User: The target is an Lrp/AsnC family transcriptional regulator from Oscillatoriales.

Target sequence: MKDNTFLLIQTDLDSRKVTGSLSKIANVIWVSPIYGPAHIVAYLESDGPAEMEEVIEEIRARRYIKAVDSRPCKVIPGYHDEPGVKFTKAVRACLMINVDYHTLKERDLVAFLKEKPYSVQVRACWGPSDTIALIEADNNEDLRNIVCDEIKIYEGVKSLSTRVCYKMG

Starting minibinder: MTAKEQARKDLKDQLEAYRLMKVINGPDQAEEMAEAHLWHINRFKQNYLDAGGTAEEFDAILAELEAQ

Here is the predicted structure of the unmutated complex.
């Protein structure tokens, strides 16, 4: 059974160089420097929680890593994700979303977002964020419209924070 | 593109992303975002200087971009 986790990472080195180093770890499916808060976001996969803990502790032990905040993903019965992360557009962001669970179930938000062409990866997670989504857009205005005019106004979305990824090249 | 030109483009991208995130995340997150912004802008400033830019050129670029 695969185990997945998002990491928010703080570093005291150039986040692009750190991203390059972390990308060499087999369990790191995707990693990107972000414009903040935090410095790097990563999506990891392992063959169980013990392997995941070992990889995260290896990352934490690197001298230039100052903090690692892990967001373990939940398995939602009946939902199967395509493995991996594949962006096709230039503007990319990691959304961290909390729901009012009296109004909106986590599985329903995940299902809603998974239908969208801008969604690259969507997972329900153990707190403090209920849902983490990797999304893409053609430009900054498109990203703003997606998030502000569609996701933030979805009934039951309580709060949302975005981490825009560095543009690469 | 030269290293200096790339560093200037990176600064522009950073400032545009900051403006975007302020709109999306809203005022309740402003303090956290301002702290993150300072960390990132200081790194992009150093990258510009390392690529052969001057502090005066950096200040001029920042002023130009903030006026947009």

Reply: All structures and outcomes here come from computational prediction, with no binding measured.

User: What does Q29Y/H40Y do in the first trial?

Reply: Binder Gln29 hydrogen-bonds to target Leu160 and Ser161, and binder His40 to Ile34, Tyr35 and Tyr166. The pair is expected to enhance affinity and becomes the reference. Tyr29 keeps only packing, while Tyr40 hydrogen-bonds to the target's Ser15 and the backbone of Ile34 and His39. That longer reach may help, though neither edit is isolated.

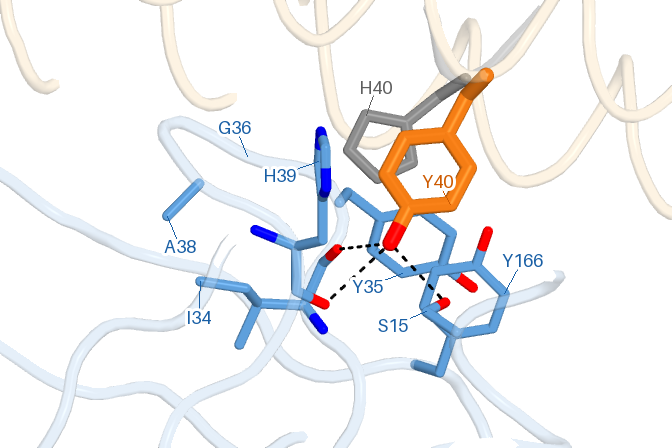
H40Y near target Ser15, Ile34, Tyr35 and Tyr166, with the old side chain gray, the new one orange and target residues blue. Each close-up shows one of several predicted models, with close polar atoms joined by dashes; some don't hold up in repeat predictions, and the text doesn't count them.

User: What about Y29E/N47Y?

Reply: Binder Tyr29 lies against target Leu160 and Ser161, and binder Asn47 hydrogen-bonds to Asp14. Predicted binding is much weaker. Glu29 bonds to Ser161 but leaves Leu160, and Tyr47 only grazes Asp14. Losing both the packing and the bond to Asp14 may explain it.

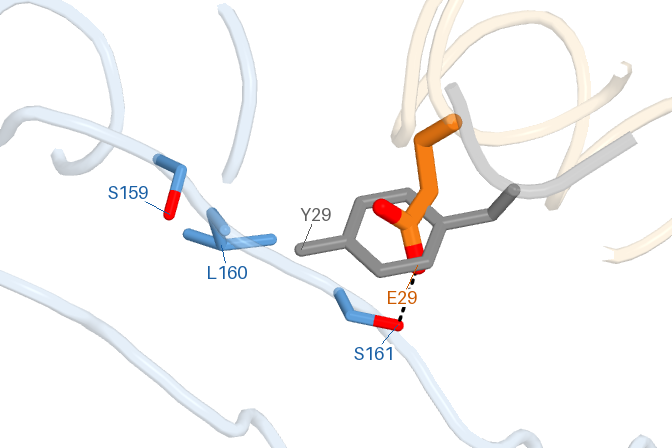
Y29E beside target Leu160 and Ser161.

User: And A17M/N47H?

Reply: Binder Ala17 rests on target Tyr35, and binder Asn47 bonds to Asp14. These edits are expected to reduce affinity sharply. No reliable binding arrangement emerges, so contacts cannot explain the result, although methionine may be too bulky here.

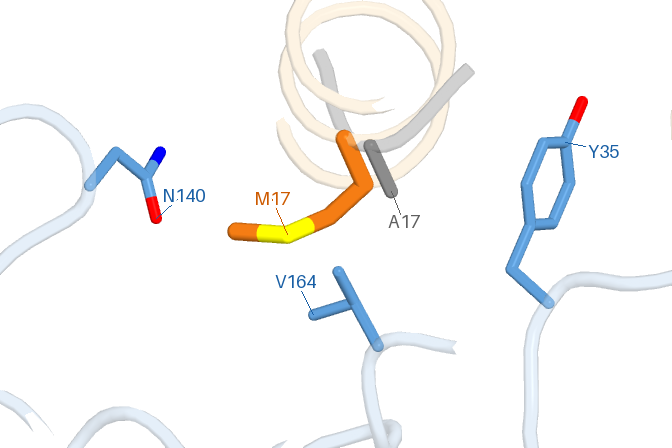
A17M with target Tyr35, Asn140 and Val164.

User: How does Q14L/Y29Q fare?

Reply: Binder Gln14 touches target Tyr35 and bonds to its backbone, while binder Tyr29 covers Leu160 and Ser161. Predicted binding is stronger, making this the reference. Leu14 sits against Tyr35, and the restored Gln29 regains its hydrogen bonds. Leucine plausibly suits the aromatic ring, and glutamine the exposed strand, but their shares are unknown.

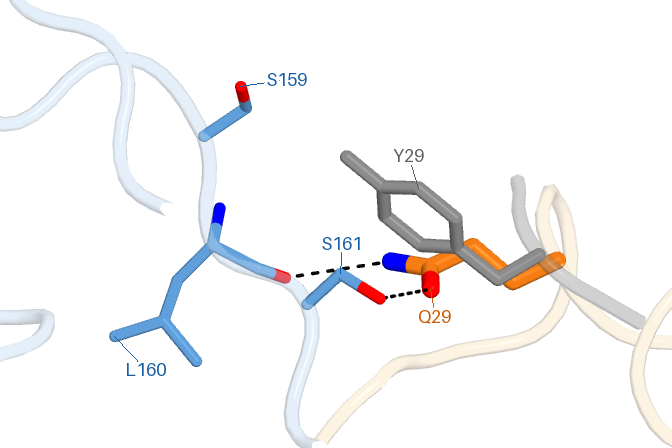
Y29Q beside target Leu160 and Ser161.

User: What happens with A17M/I24D?

Reply: Binder Ala17 now contacts target Tyr35 and Val164. Binder Ile24 nestles among Arg144, Val147, Cys148 and Thr162, its backbone bonded to Lys152. A large reduction in affinity is expected. Met17 trades Val164 for Tyr166, and Asp24 keeps only Arg144 and the backbone bond. A carboxylate probably suits this largely nonpolar patch poorly, and methionine may again crowd position 17.

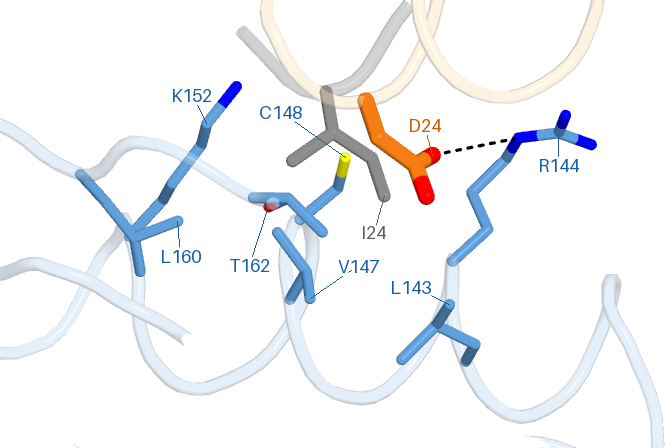
I24D among target Arg144, Val147, Cys148 and Thr162.

User: What does L20H/M21L do?

Reply: Binder Leu20 meets target Asn140, Leu143 and Arg144, and binder Met21 spans Tyr35, Arg163 and Val164. The edited binder has far weaker predicted binding. His20 retains only Asn140, while Leu21 exchanges Arg163 for Thr162. The original side chains likely fit this stretch more closely.

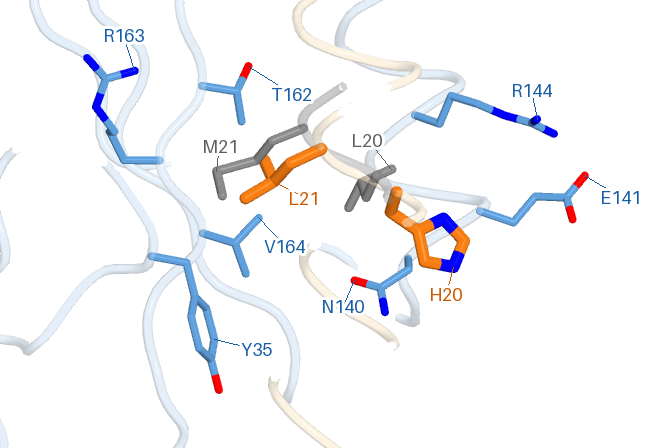
L20H/M21L near target Tyr35, Asn140, Arg144 and Val164.

User: And D10E/W39H?

Reply: Binder Asp10 forms a salt bridge with target Arg16, and binder Trp39 covers Thr11, Asp12 and His39. The pair is expected to reduce affinity. Glu10 preserves the bridge, but the new histidine touches only the target's His39. The smaller ring is the likelier cause.

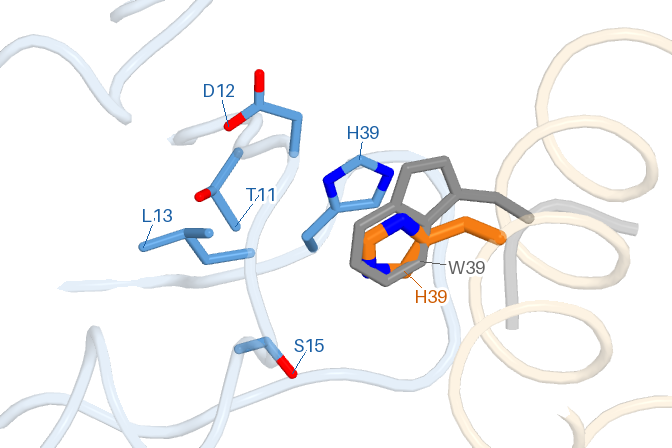
W39H with target Thr11, Asp12 and His39.

User: What about K9E/L14P?

Reply: Binder Lys9 has no lasting target contact, and binder Leu14 leans on target Tyr35. Predicted binding becomes much weaker. Glu9 stays free and Pro14 still meets Tyr35, but binder Trp39 and Tyr40 lose contacts. Proline lacks the backbone NH a helix needs, so it may distort the first helix and disturb the second.

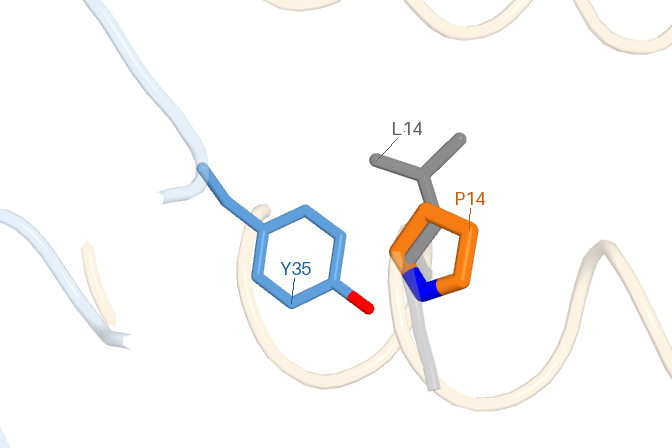
L14P against target Tyr35.

User: How does L20I/Y40L compare?

Reply: Binder Leu20 touches target Asn140, Leu143 and Arg144, while binder Tyr40 bonds to Ser15, Ile34 and His39. Here predicted binding is weaker. Ile20 reaches only Asn140, and Leu40 contacts Tyr35 and Tyr166 without hydrogen bonds. Shape seems to matter at 20, and a hydrogen-bonding ring at 40.

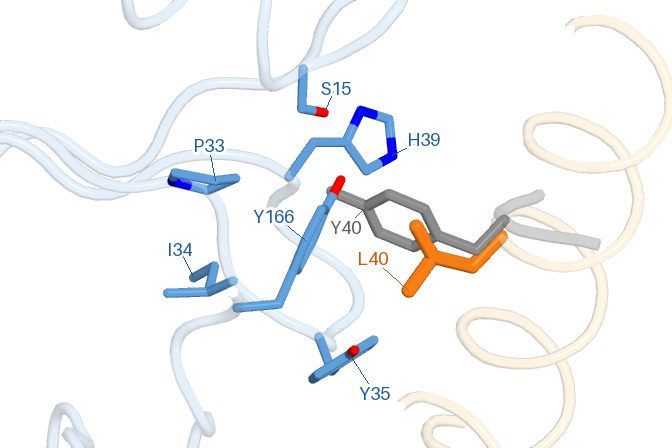
Y40L near target Ser15, Ile34, Tyr35 and Tyr166.

User: What comes of A17V/V23Y?

Reply: Binder Ala17 sits against target Tyr35 and Val164, and binder Val23 against Arg144. These edits are expected to reduce affinity. Val17 keeps the same partners and Tyr23 adds Cys148, but binder Leu20 loses Leu143. The contacts give no clear explanation, though extra bulk may nudge the helix outward.

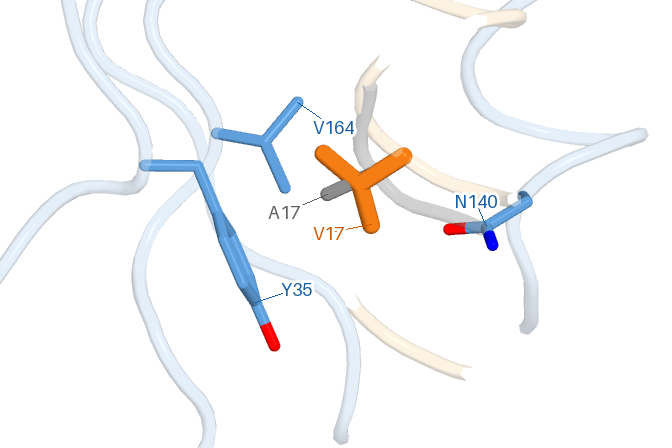
A17V with target Tyr35 and Val164.

User: And Y40H/R43I?

Reply: Binder Tyr40 bonds to target Ser15, Ile34 and His39, and binder Arg43 lies against Asp14. The pair is expected to enhance affinity, so it becomes the reference. His40 recovers its original bonds to Ile34, Tyr35 and Tyr166, and Ile43 touches Leu13 as well as Asp14. Both rings at 40 have accompanied predicted gains, so the new nonpolar contact is a plausible but unproven cause.

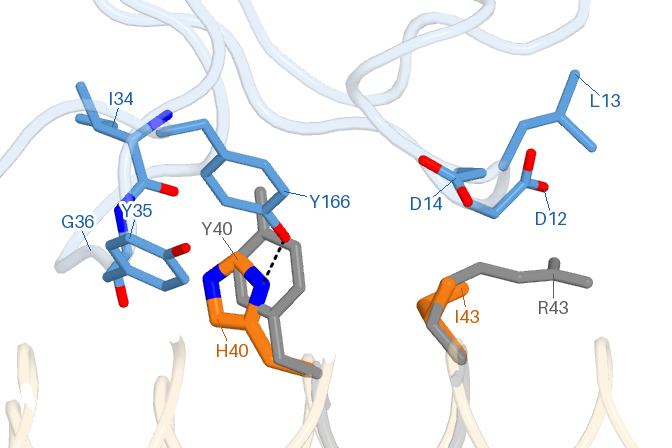
Y40H/R43I with target Leu13, Asp14, Tyr35 and Tyr166.

User: What does Q6R/I43H do?

Reply: Binder Gln6 just brushes target Arg16, and binder Ile43 contacts Leu13 and Asp14. Predicted binding is weaker than the reference's. Arg6 brings positive charge near Arg16, His43 leaves Leu13, and binder Trp39 and Asn47 lose hydrogen bonds. Repulsion and poorer packing could both contribute.

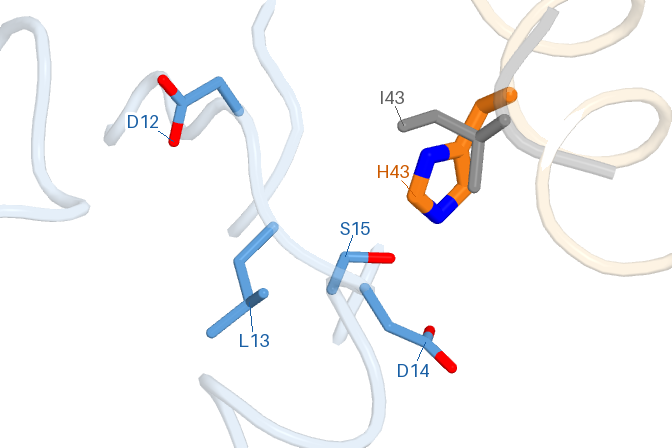
I43H beside target Leu13 and Asp14.

User: What about M21P/I24P?

Reply: Binder Met21 spans target Tyr35, Arg163 and Val164, while binder Ile24 fills the patch around Val147. The edits are expected to reduce affinity greatly. Neither proline holds a stable contact, and the binder shifts position. They probably disrupt the helix while removing central nonpolar packing.

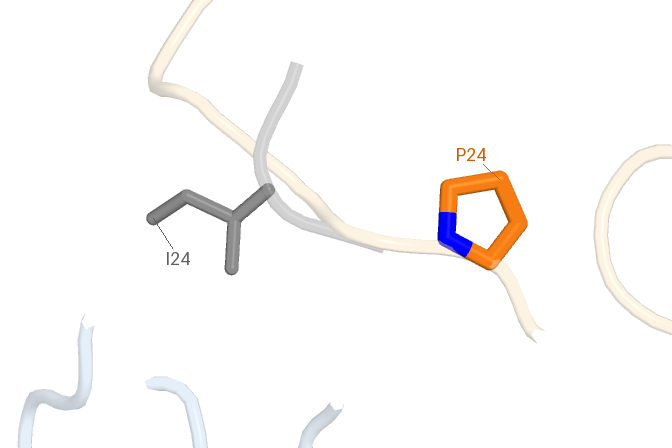
I24P, with the old binder overlaid on the new pose and no target residue near enough to draw.

User: How does D10N/E16G fare?

Reply: Binder Asp10 pairs with target Arg16, and binder Glu16 hardly reaches Asn140. The result is weaker predicted binding. Asn10 replaces the salt bridge with a neutral hydrogen bond, and Gly16 remains marginal. The lost charge pairing may matter, as may glycine's tendency to loosen helices.

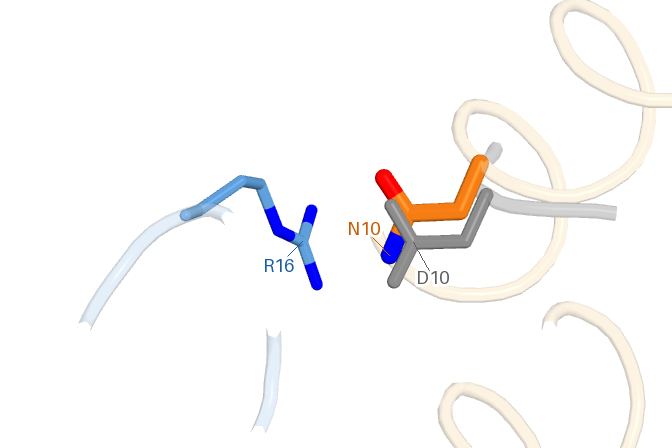
D10N facing target Arg16.

User: And E16H/M21Y?

Reply: Binder Glu16 grazes target Asn140, and binder Met21 contacts Tyr35, Arg163 and Val164. Predicted binding is far weaker. His16 makes no lasting contact, Tyr21 loses Arg163, and binder Ala17, Ile24 and His40 also lose interactions. A rigid ring probably fits less well than flexible methionine.

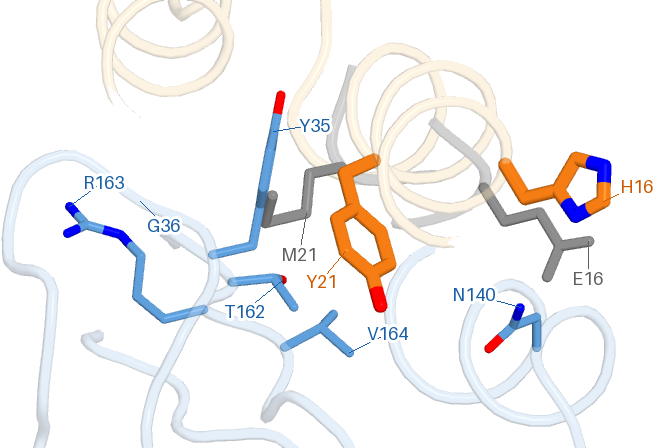
E16H/M21Y near target Tyr35, Asn140, Arg163 and Val164.

User: What happens with E32K/A36K?

Reply: Binder Glu32 rests on target Pro37, and binder Ala36 skims Tyr35, Gly36 and Pro37. A large reduction in affinity is expected. Lys32 loses contact, while Lys36 bonds to the Pro37 backbone and binder Gln29 loses its bonds to Leu160 and Ser161. A long side chain at 36 may push the second helix out of place.

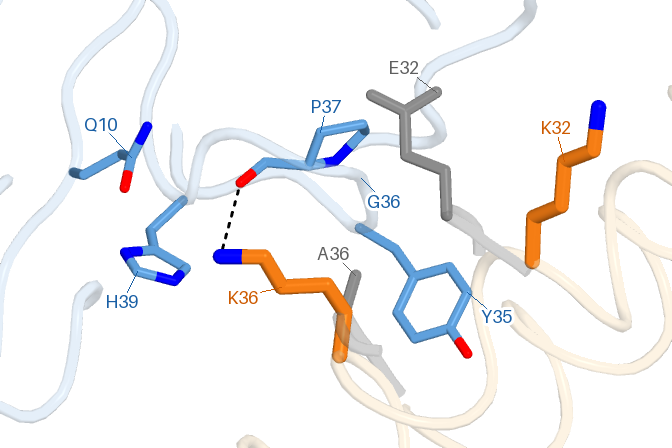
E32K/A36K near target Tyr35, Gly36 and Pro37.

User: What does E16L/N47E do?

Reply: Binder Glu16 is only just in reach of target Asn140, and binder Asn47 hydrogen-bonds to Asp14. Predicted binding comes out weaker. Leu16 stays peripheral, and Glu47 gains a salt bridge with Arg16 but sits near the negative Asp14. Repulsion and the lost hydrogen bond may outweigh the bridge.

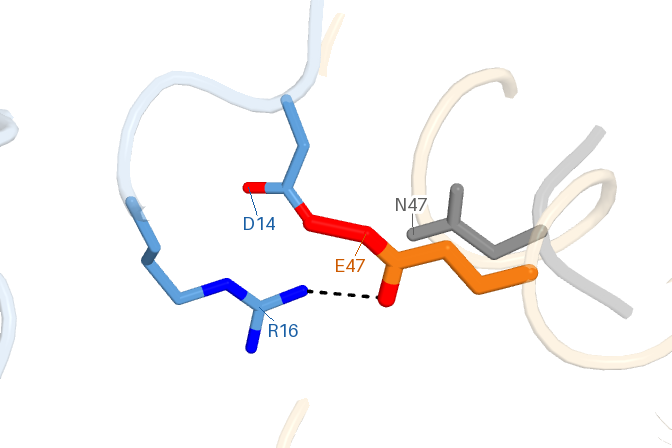
N47E with target Asp14 and Arg16.

User: Which design is best overall?

Reply: It is the reference from the Y40H/R43I trial, with far stronger predicted binding than the start. Positions 29 and 40 have reverted, so its net edits are Q14L/R43I.

Final sequence: MTAKEQARKDLKDLLEAYRLMKVINGPDQAEEMAEAHLWHINIFKQNYLDAGGTAEEFDAILAELEAQ

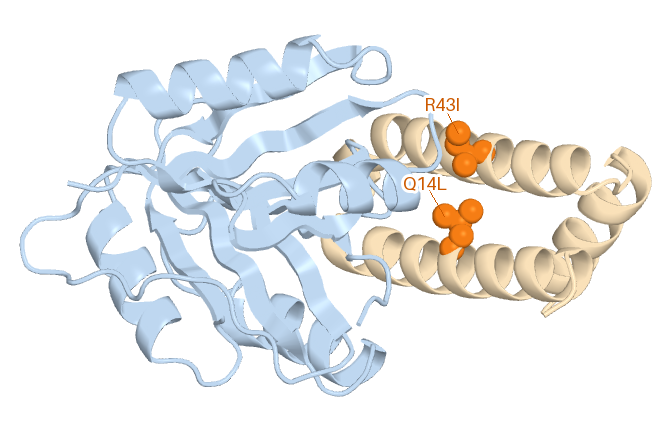
The final complex, with the target pale blue, the binder pale orange and side chains that differ from the start as orange spheres.

User: What does this target want from a binder?

Reply: Every trial pairs edits, so preferences at single positions are inferences. On the binder's first helix, the predictions favor a well-fitted nonpolar face: Leu14 and small Ala17 against target Tyr35, Leu20 against Leu143 and Arg144, flexible Met21 across Tyr35 and Val164, and Ile24 by Val147. An acidic residue at binder position 10 complements the target's Arg16.

On the second helix, they favor broad Trp39 by target Thr11 and His39, a hydrogen-bonding histidine or tyrosine at 40 by Ile34 and Tyr35, and nonpolar Ile43 by Leu13. Neutral amides suit the ends, with binder Gln29 at target Ser161 and binder Asn47 at target Asp14.

They disfavor proline or glycine in the first helix, bulk at binder positions 17 and 36, charge at 24, and like charges beside the target's Asp14 or Arg16.